# Minibinder mutations against an NYN domain-containing protein

The target is an NYN domain-containing protein from an unclassified Propioniciclava.

Target sequence: MDAEVIGALLDGFTCPWTFSRAFDTVLDTDEAWRAVARLPGIDGVRTAGSARALEHGLDDLVRRARADARVAALVVADGELHPDHVPWLARAGVRQFHVADQVRPGGSRKAYVDEGLVRSWRRLVDTEVAHARR

Starting binder: SDEKAEVKEARKRLAEILAELGPGSAHTLEIDAFDADDDDDDDDRLLRVTVSAVNPDGAGVPETRSFWFPVR

Here is the predicted structure of the unmutated complex.
């Protein structure tokens, strides 16, 4: 439904764009994936695979990404991402991961981003994605 | 209601923001959706468009503008 409006909005614009975790609130997820995957310029869908968190939606995302490479390419894994989720998602073909509080000391929203935590998350993602490509 | 008019106005606002942020700059968008207040014959939803641009010198926080508009 929103896909037609978004398509009309972006017609003629070439900016890459990401659809938010509002994706996780749709009733018919299969239809939603088909609709957004056709939209020009989309390069990400932020999703936990669930209206809750990645811990709850991991299996569904892994299943969908394994079944459809287009879905795998679009997923931006988001929603309390934990390091243990990364190997499963990467093996399924997911290449994009969202962290925010995870790169702040103690997970605090009041703390500044910690460069060391960013490097650790980057190394984890790069390592697991490299393993999955083999 | 008049979805085509809302989209036309939103396209104008998007074009204005892109021009303000720099026609040659790299831009990324995020599109978010909200359920509006639920009443009997109105399917009010809001789309929010956030446009981000990287500052040309790489200094500081990327410049960001947002707007939203109603849809069915």
């Amino acid at each position: 439904m929103d896909a037609e409006v978004i398509g009309a909005l972006l017609d003629g614009f070439t900016c890459p764009w990401t659809f938010s975790r509002a994706f996780d609130t749709v009733l018919d997820t299969d239809e939603a994936w088909r609709a957004v995957a056709r939209l020009p310029g989309i390069d990400g869908v932020r999703t936990a695979g669930s209206a809750r968190a990645l811990e709850h939606g991991l299996d569904d995302l892994v299943r969908r990404a394994r079944a459809d490479a287009r879905v795998a390419a679009l997923v931006v894994a988001d929603g309390e991402l934990h390091p243990d989720h990364v190997p499963w998602l990467a093996r399924a073909g997911v290449r994009q991961f969202h962290v925010a509080d995870q790169v702040r000391p103690g997970g605090s929203r009041k703390a500044y981003v910690d460069e060391g935590l960013v490097r650790s998350w980057r190394r984890l993602v790069d390592t697991e994605v490299a393993h999955a490509r083999r | 209601s008049d979805e085509k008019a809302e989209v036309k106005e939103a396209r104008k606002r998007l074009a204005e923001i892109l021009a303000e942020l720099g026609p040659g700059s790299a831009h990324t968008l995020e599109i978010d959706a909200f359920d509006a207040d639920d009443d009997d014959d109105d399917d009010d939803r809001l789309l929010r468009v956030t446009v981000s641009a990287v500052n040309p010198d790489g200094a500081g926080v990327p410049e960001t503008r947002s707007f939203w508009f109603p849809v069915r």

All structures and binding changes described here come from computational prediction, not from lab measurement.

## L29T

Per the model, binding drops sharply after L29T. In the baseline, L29 on the binder's first strand rests against target C15 and W17, while its backbone hydrogen-bonds to the backbone of target P16 and T18. With threonine, the model cannot place the binder reliably. Threonine suits strands, but it is shorter and more polar, so it probably fails to cover this hydrophobic patch. L29 stays.

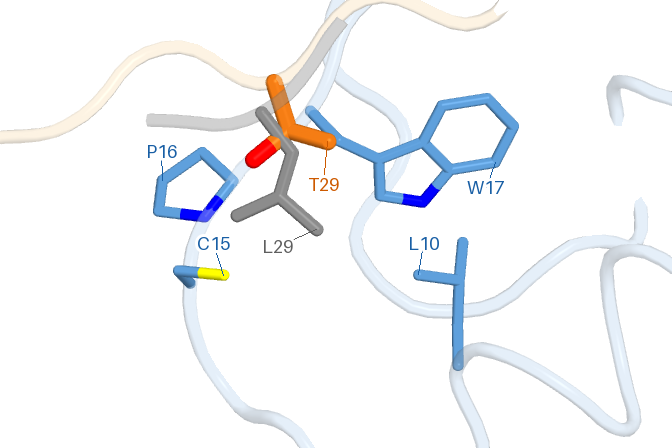
L29T beside target L10, C15, P16 and W17, with the old side chain in gray, the new one in orange and target residues in blue. Each close-up shows one of several predicted models, with close polar atoms joined by dashes; the discussion ignores those that don't recur across predictions.

## L14I

The model reports heavily impaired binding for L14I. L14, on the binder's first helix, contacts the ring of target F13, and the variant yields no trustworthy complex. Isoleucine is just as hydrophobic but branches next to the backbone, which may spoil the fit against the ring or within the binder. The baseline keeps leucine.

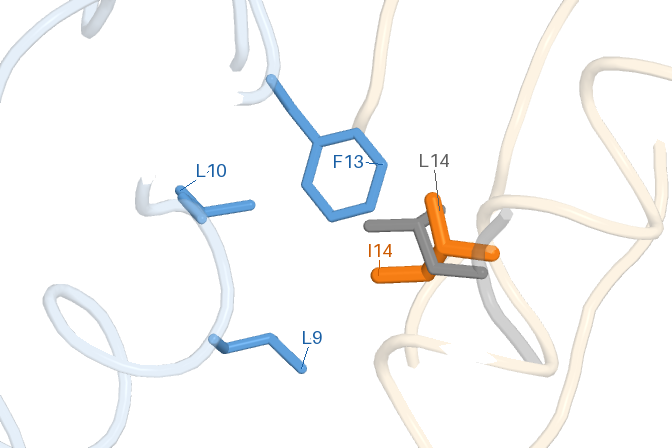
L14I with target L9, L10 and F13.

## A33E

With A33E, the binder is predicted to bind better. A33, on the first strand, only grazes target D2, S20 and A22. Glutamate reaches target M1, lying against it and hydrogen-bonding to its backbone. This hold on the start of the target chain apparently outweighs the cost of bringing a negative charge near target D2. The variant becomes the baseline.

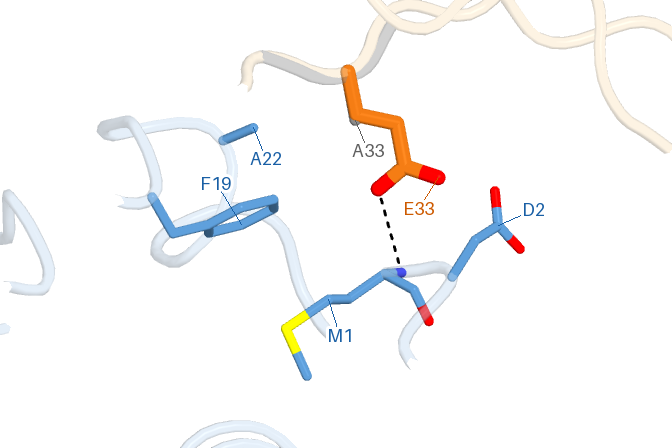
A33E with target M1, D2, F19 and A22.

## E30D

The predicted effect of E30D is strongly unfavorable for binding. E30, on the binder's first strand, forms a salt bridge with target R46, and aspartate still forms it, so the contacts do not explain the drop. The shorter side chain may strain the pairing, or aspartate's weaker preference for strands may unsettle this segment. E30 is retained.

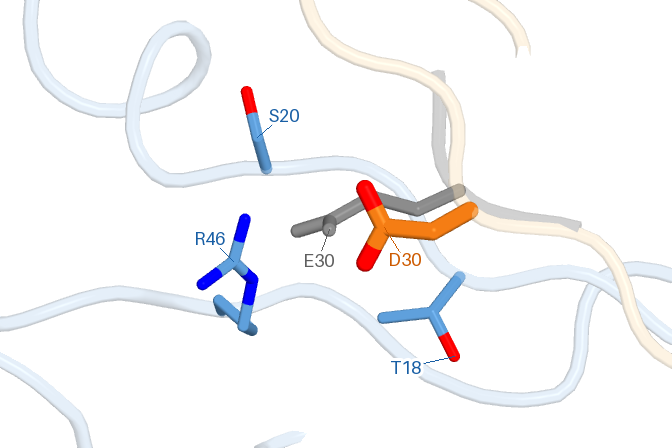
E30D with target T18, S20 and R46.

## D44G

After D44G, modelled binding moves neither up nor down to any clear degree. Position 44 is in a binder loop and has no lasting contact with the target as either residue. Binder E33 picks up a hydrogen bond to the backbone of target D2, without evident benefit. The baseline is unchanged.

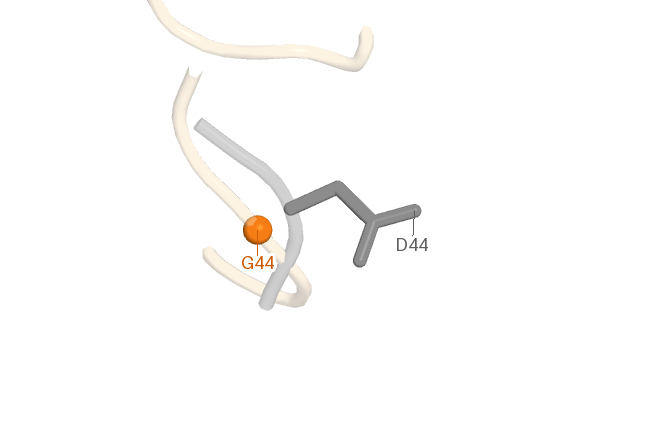
D44G, with no target residue near enough to draw.

## R11M/H27F/E33R

For R11M/H27F/E33R, the model gives severely impaired binding. In the baseline, R11 on the first helix hydrogen-bonds to the backbone of target A8, L9 and D11 and lies against target L9 and F13. On the first strand, H27 brushes target C15 and P16, and E33 holds target M1.

The variant has no dependable docked structure. Methionine cannot replace arginine's hydrogen bonds, phenylalanine adds nonpolar bulk, and position 33 reverses charge, but their effects cannot be separated here. None is carried forward.

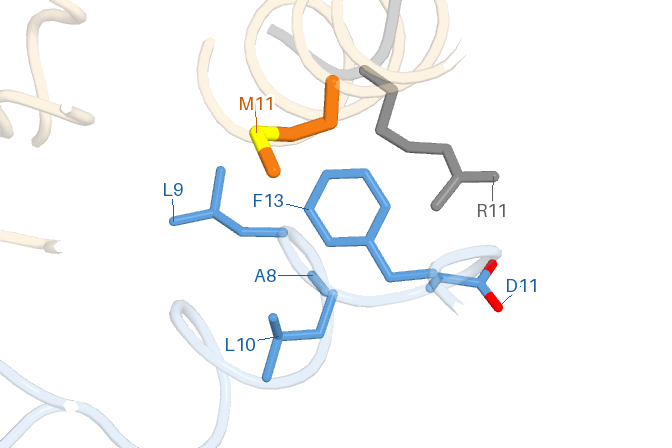
R11M with target A8, L9, L10, D11 and F13.

## R11N

As for R11N, the binder is expected to bind far worse. Asparagine keeps hydrogen bonds to the backbone of target L9 and D11 and still touches L9, but no longer reaches A8 or F13. Binder L18 and L29 both lose target C15, and L29 also loses its backbone bond to target P16.

New contacts from binder V7, E30 and L47, to target L9, S20 and M1 respectively, do not compensate. Position 11 seems to need both length and hydrogen-bond donors, and methionine and asparagine each offer only part of that. R11 stays.

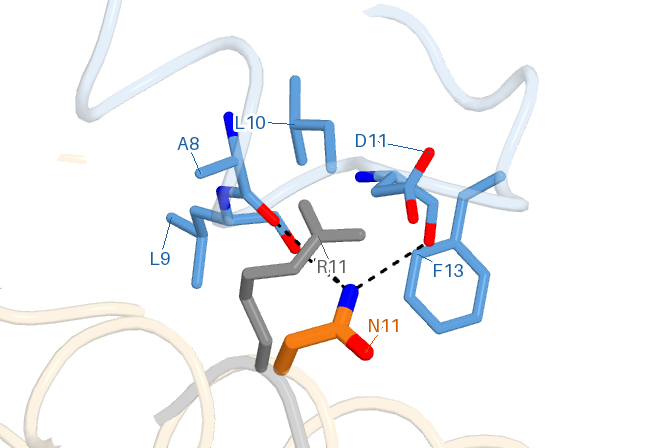
R11N with target A8, L9, L10, D11 and F13.

## L18F

L18F is unfavorable for predicted binding. L18, on the binder's first helix, touches both target F13 and C15, whereas phenylalanine touches only F13. Binder R11 and A15 also lose their contact with F13. The rigid ring probably crowds this spot and disturbs how the helix sits on the target. The mutation is dropped.

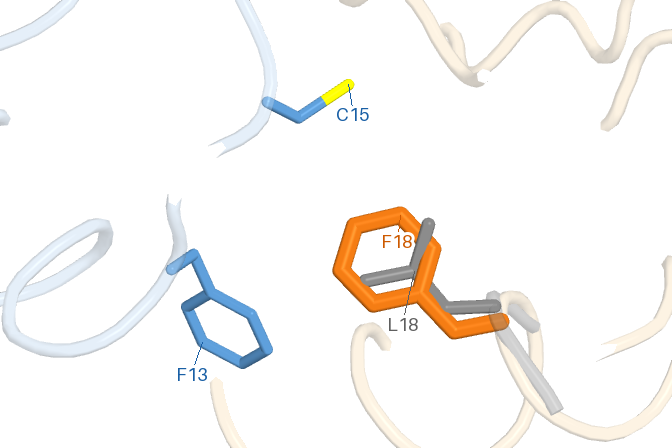
L18F with target F13 and C15.

## S25K

Per the model, S25K moves binding upward. Neither serine nor lysine at this binder loop position makes a stable target contact. Binder E33 gains a hydrogen bond to the backbone of target D2, but the same bond appeared with D44G and brought no clear gain, so the contacts leave the improvement unexplained. An effect on loop shape or on the binder's net negative charge is possible. K25 joins E33 in the baseline.

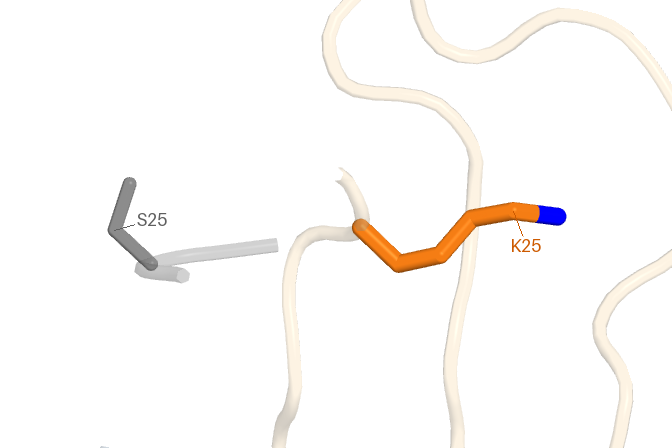
S25K, with the old binder laid onto the new pose and no target residue near enough to draw.

## L18M

The model returns essentially unaltered binding for L18M. Like leucine, methionine contacts both target F13 and C15. Elsewhere, binder T28 meets target P16 and binder L47 leaves target V5. Compared with L18F, this suggests that the site accepts a flexible hydrophobic chain more readily than an aromatic ring. The baseline keeps L18.

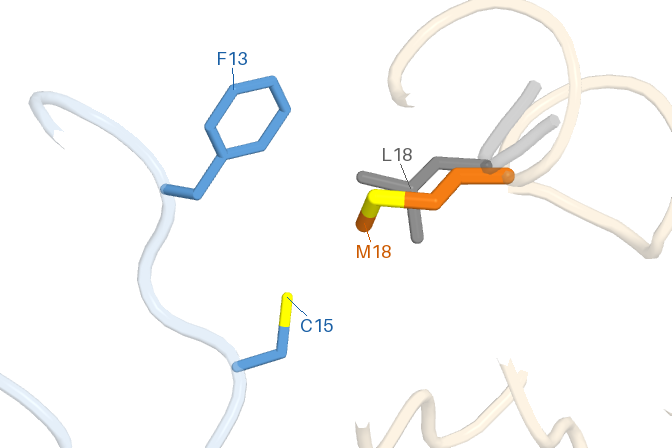
L18M with target F13 and C15.

## V7I

With V7I, the binder is predicted to bind about as well as before. V7, on the first helix, sits against target A8. The larger isoleucine keeps that contact and extends to target V5, while binder L47 loses V5. There appears to be room for the extra carbon but no net reward, and V7 stays.

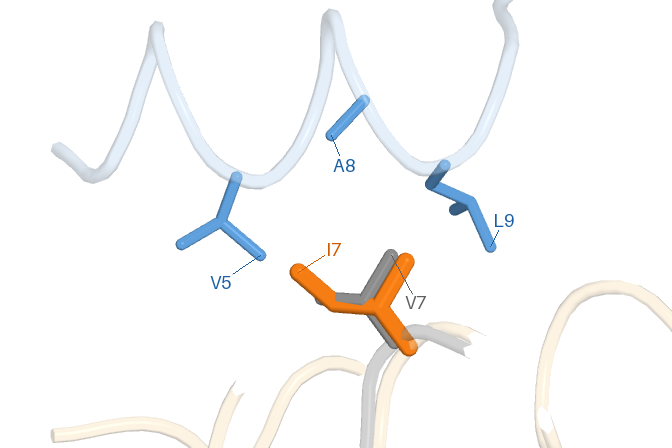
V7I with target V5, A8 and L9.

## L29Q

The computed effect of L29Q on binding is strongly unfavorable. As with threonine, no reliable complex emerges once leucine is removed from its place against target C15 and W17. Glutamine has enough length but ends in a polar amide. Together, the two variants suggest that this position needs a nonpolar side chain, so L29 remains.

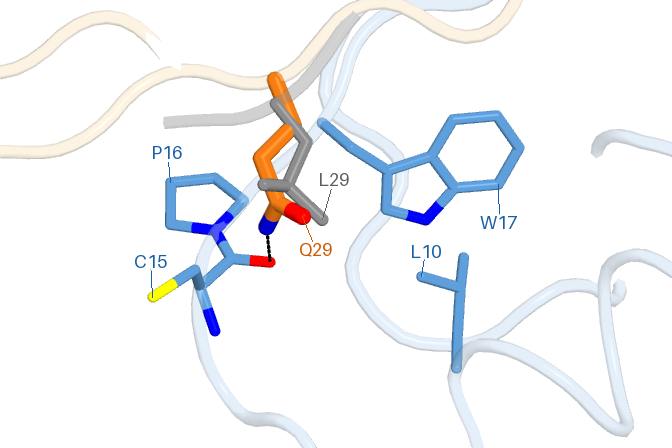
L29Q with target L10, C15, P16 and W17.

## D43M/N55D/V71I

Modelled binding rises after D43M/N55D/V71I. Positions 43 and 55 are in binder loops and have no persistent target contact before or after. Position 71, on the third strand, touches target V5 as either valine or isoleucine. Binder E33 is no longer close to the like charge of target D2, and binder L47 loses target V5.

Less repulsion or a fuller hydrophobic fit at V5 could contribute, but no variant isolates any of these mutations. All three enter the baseline.

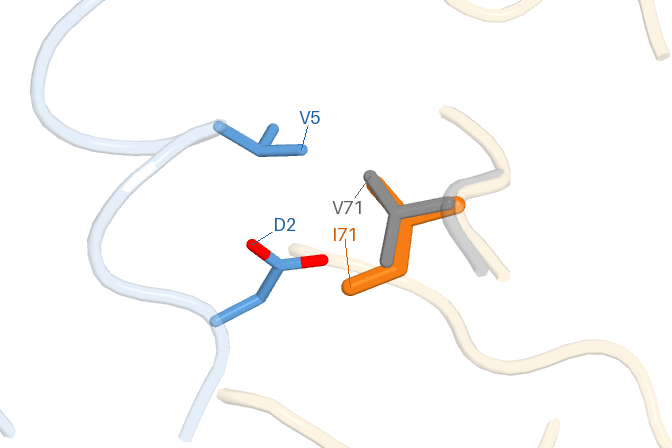
V71I with target D2 and V5.

## A10G

The model indicates impaired binding for A10G. Position 10, on the binder's first helix, only skims target L9 as either residue. Around target D2, binder E33 comes close again, binder E3 moves away and binder R45 forms a salt bridge. These mixed changes offer no clear explanation. Glycine may loosen the helix that carries R11 and L14, and A10 is kept.

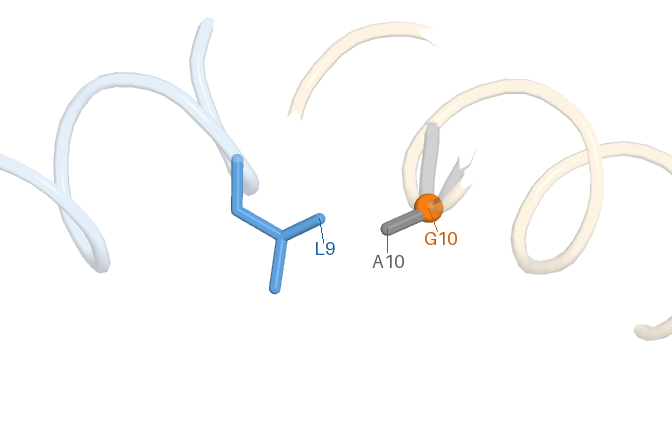
A10G with target L9.

## D2N

As for D2N in the binder, predicted binding is about the same as before. This residue, at the binder's flexible N-terminal end, has no sustained contact with the target in either form. Its charge seems to matter little, and the baseline is unchanged.

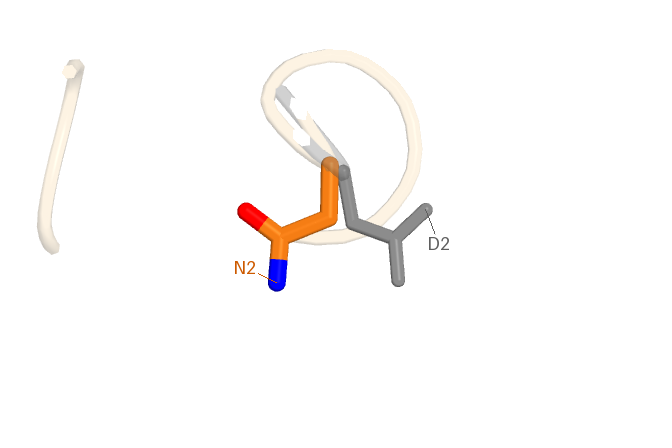
Binder mutation D2N, with no target residue near enough to draw.

## P70L

P70L has an unfavorable effect on computed binding. Neither residue at this third-strand position stays in contact with the target, so the contacts give no reason. Proline restricts the backbone and may help position its neighbors F69 and I71, which both touch target V5. P70 stays.

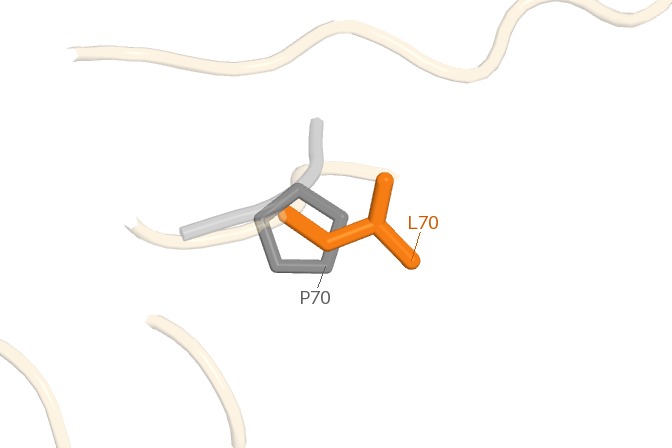
P70L, with no target residue near enough to draw.

## D32E

Per the model, binding falls steeply after D32E. D32, on the binder's first strand, both touches and hydrogen-bonds to target S20. Glutamate keeps the touch but loses the bond, probably because its extra carbon carries the carboxylate out of position. D32 is retained.

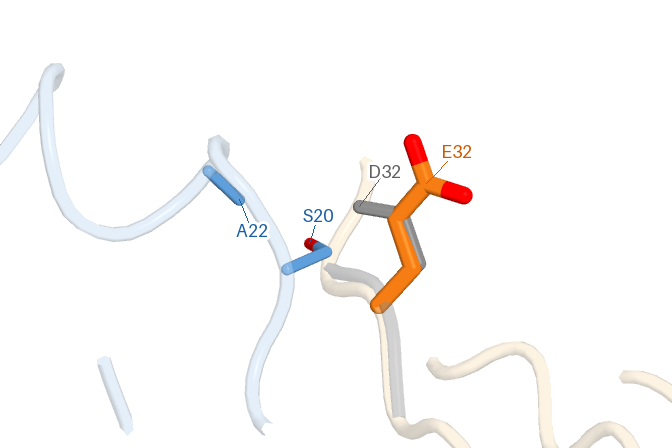
D32E with target S20 and A22.

## Final design

The best design carries S25K/A33E/D43M/N55D/V71I. It is predicted to bind far better than the starting binder, with a confidently modelled interface.

Final sequence: SDEKAEVKEARKRLAEILAELGPGKAHTLEIDEFDADDDDDDMDRLLRVTVSAVDPDGAGVPETRSFWFPIR

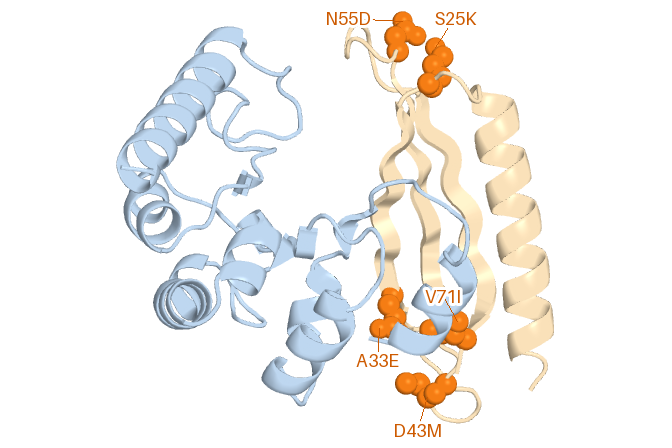
The final complex, with the target in pale blue, the binder in pale orange and side chains that differ from the start as orange spheres.

## What the target wants from a binder

The predictions favor a binder strand that pairs with the backbone of target P16, T18 and S20. Its hydrophobic side is formed by L29, against target C15 and W17, and the untested I31, against target I6, L10, W17 and F19. Its acidic residues appear length-sensitive, with glutamate preferred at 30 for target R46 and aspartate at 32 for target S20. Glutamate at 33 beats alanine and, in the final design, reaches target M1, F19 and the D2 backbone.

On the helix, the model favors a long hydrogen-bond donor, R11, for the backbone of target A8, L9 and D11. Target F13 is covered by R11, L14, A15 and L18, with methionine also tolerated at 18. Valine and isoleucine both suit position 7, while hydrophobic F69 and I71 cover target V5.

The predictions argue against polar residues at 29, a short side chain at 11, isoleucine at 14, phenylalanine at 18, glycine at 10 and leucine in place of P70. Even swaps that preserve charge or hydrophobicity can be costly at the interface, while positions away from it, such as 25, can still shift predicted binding.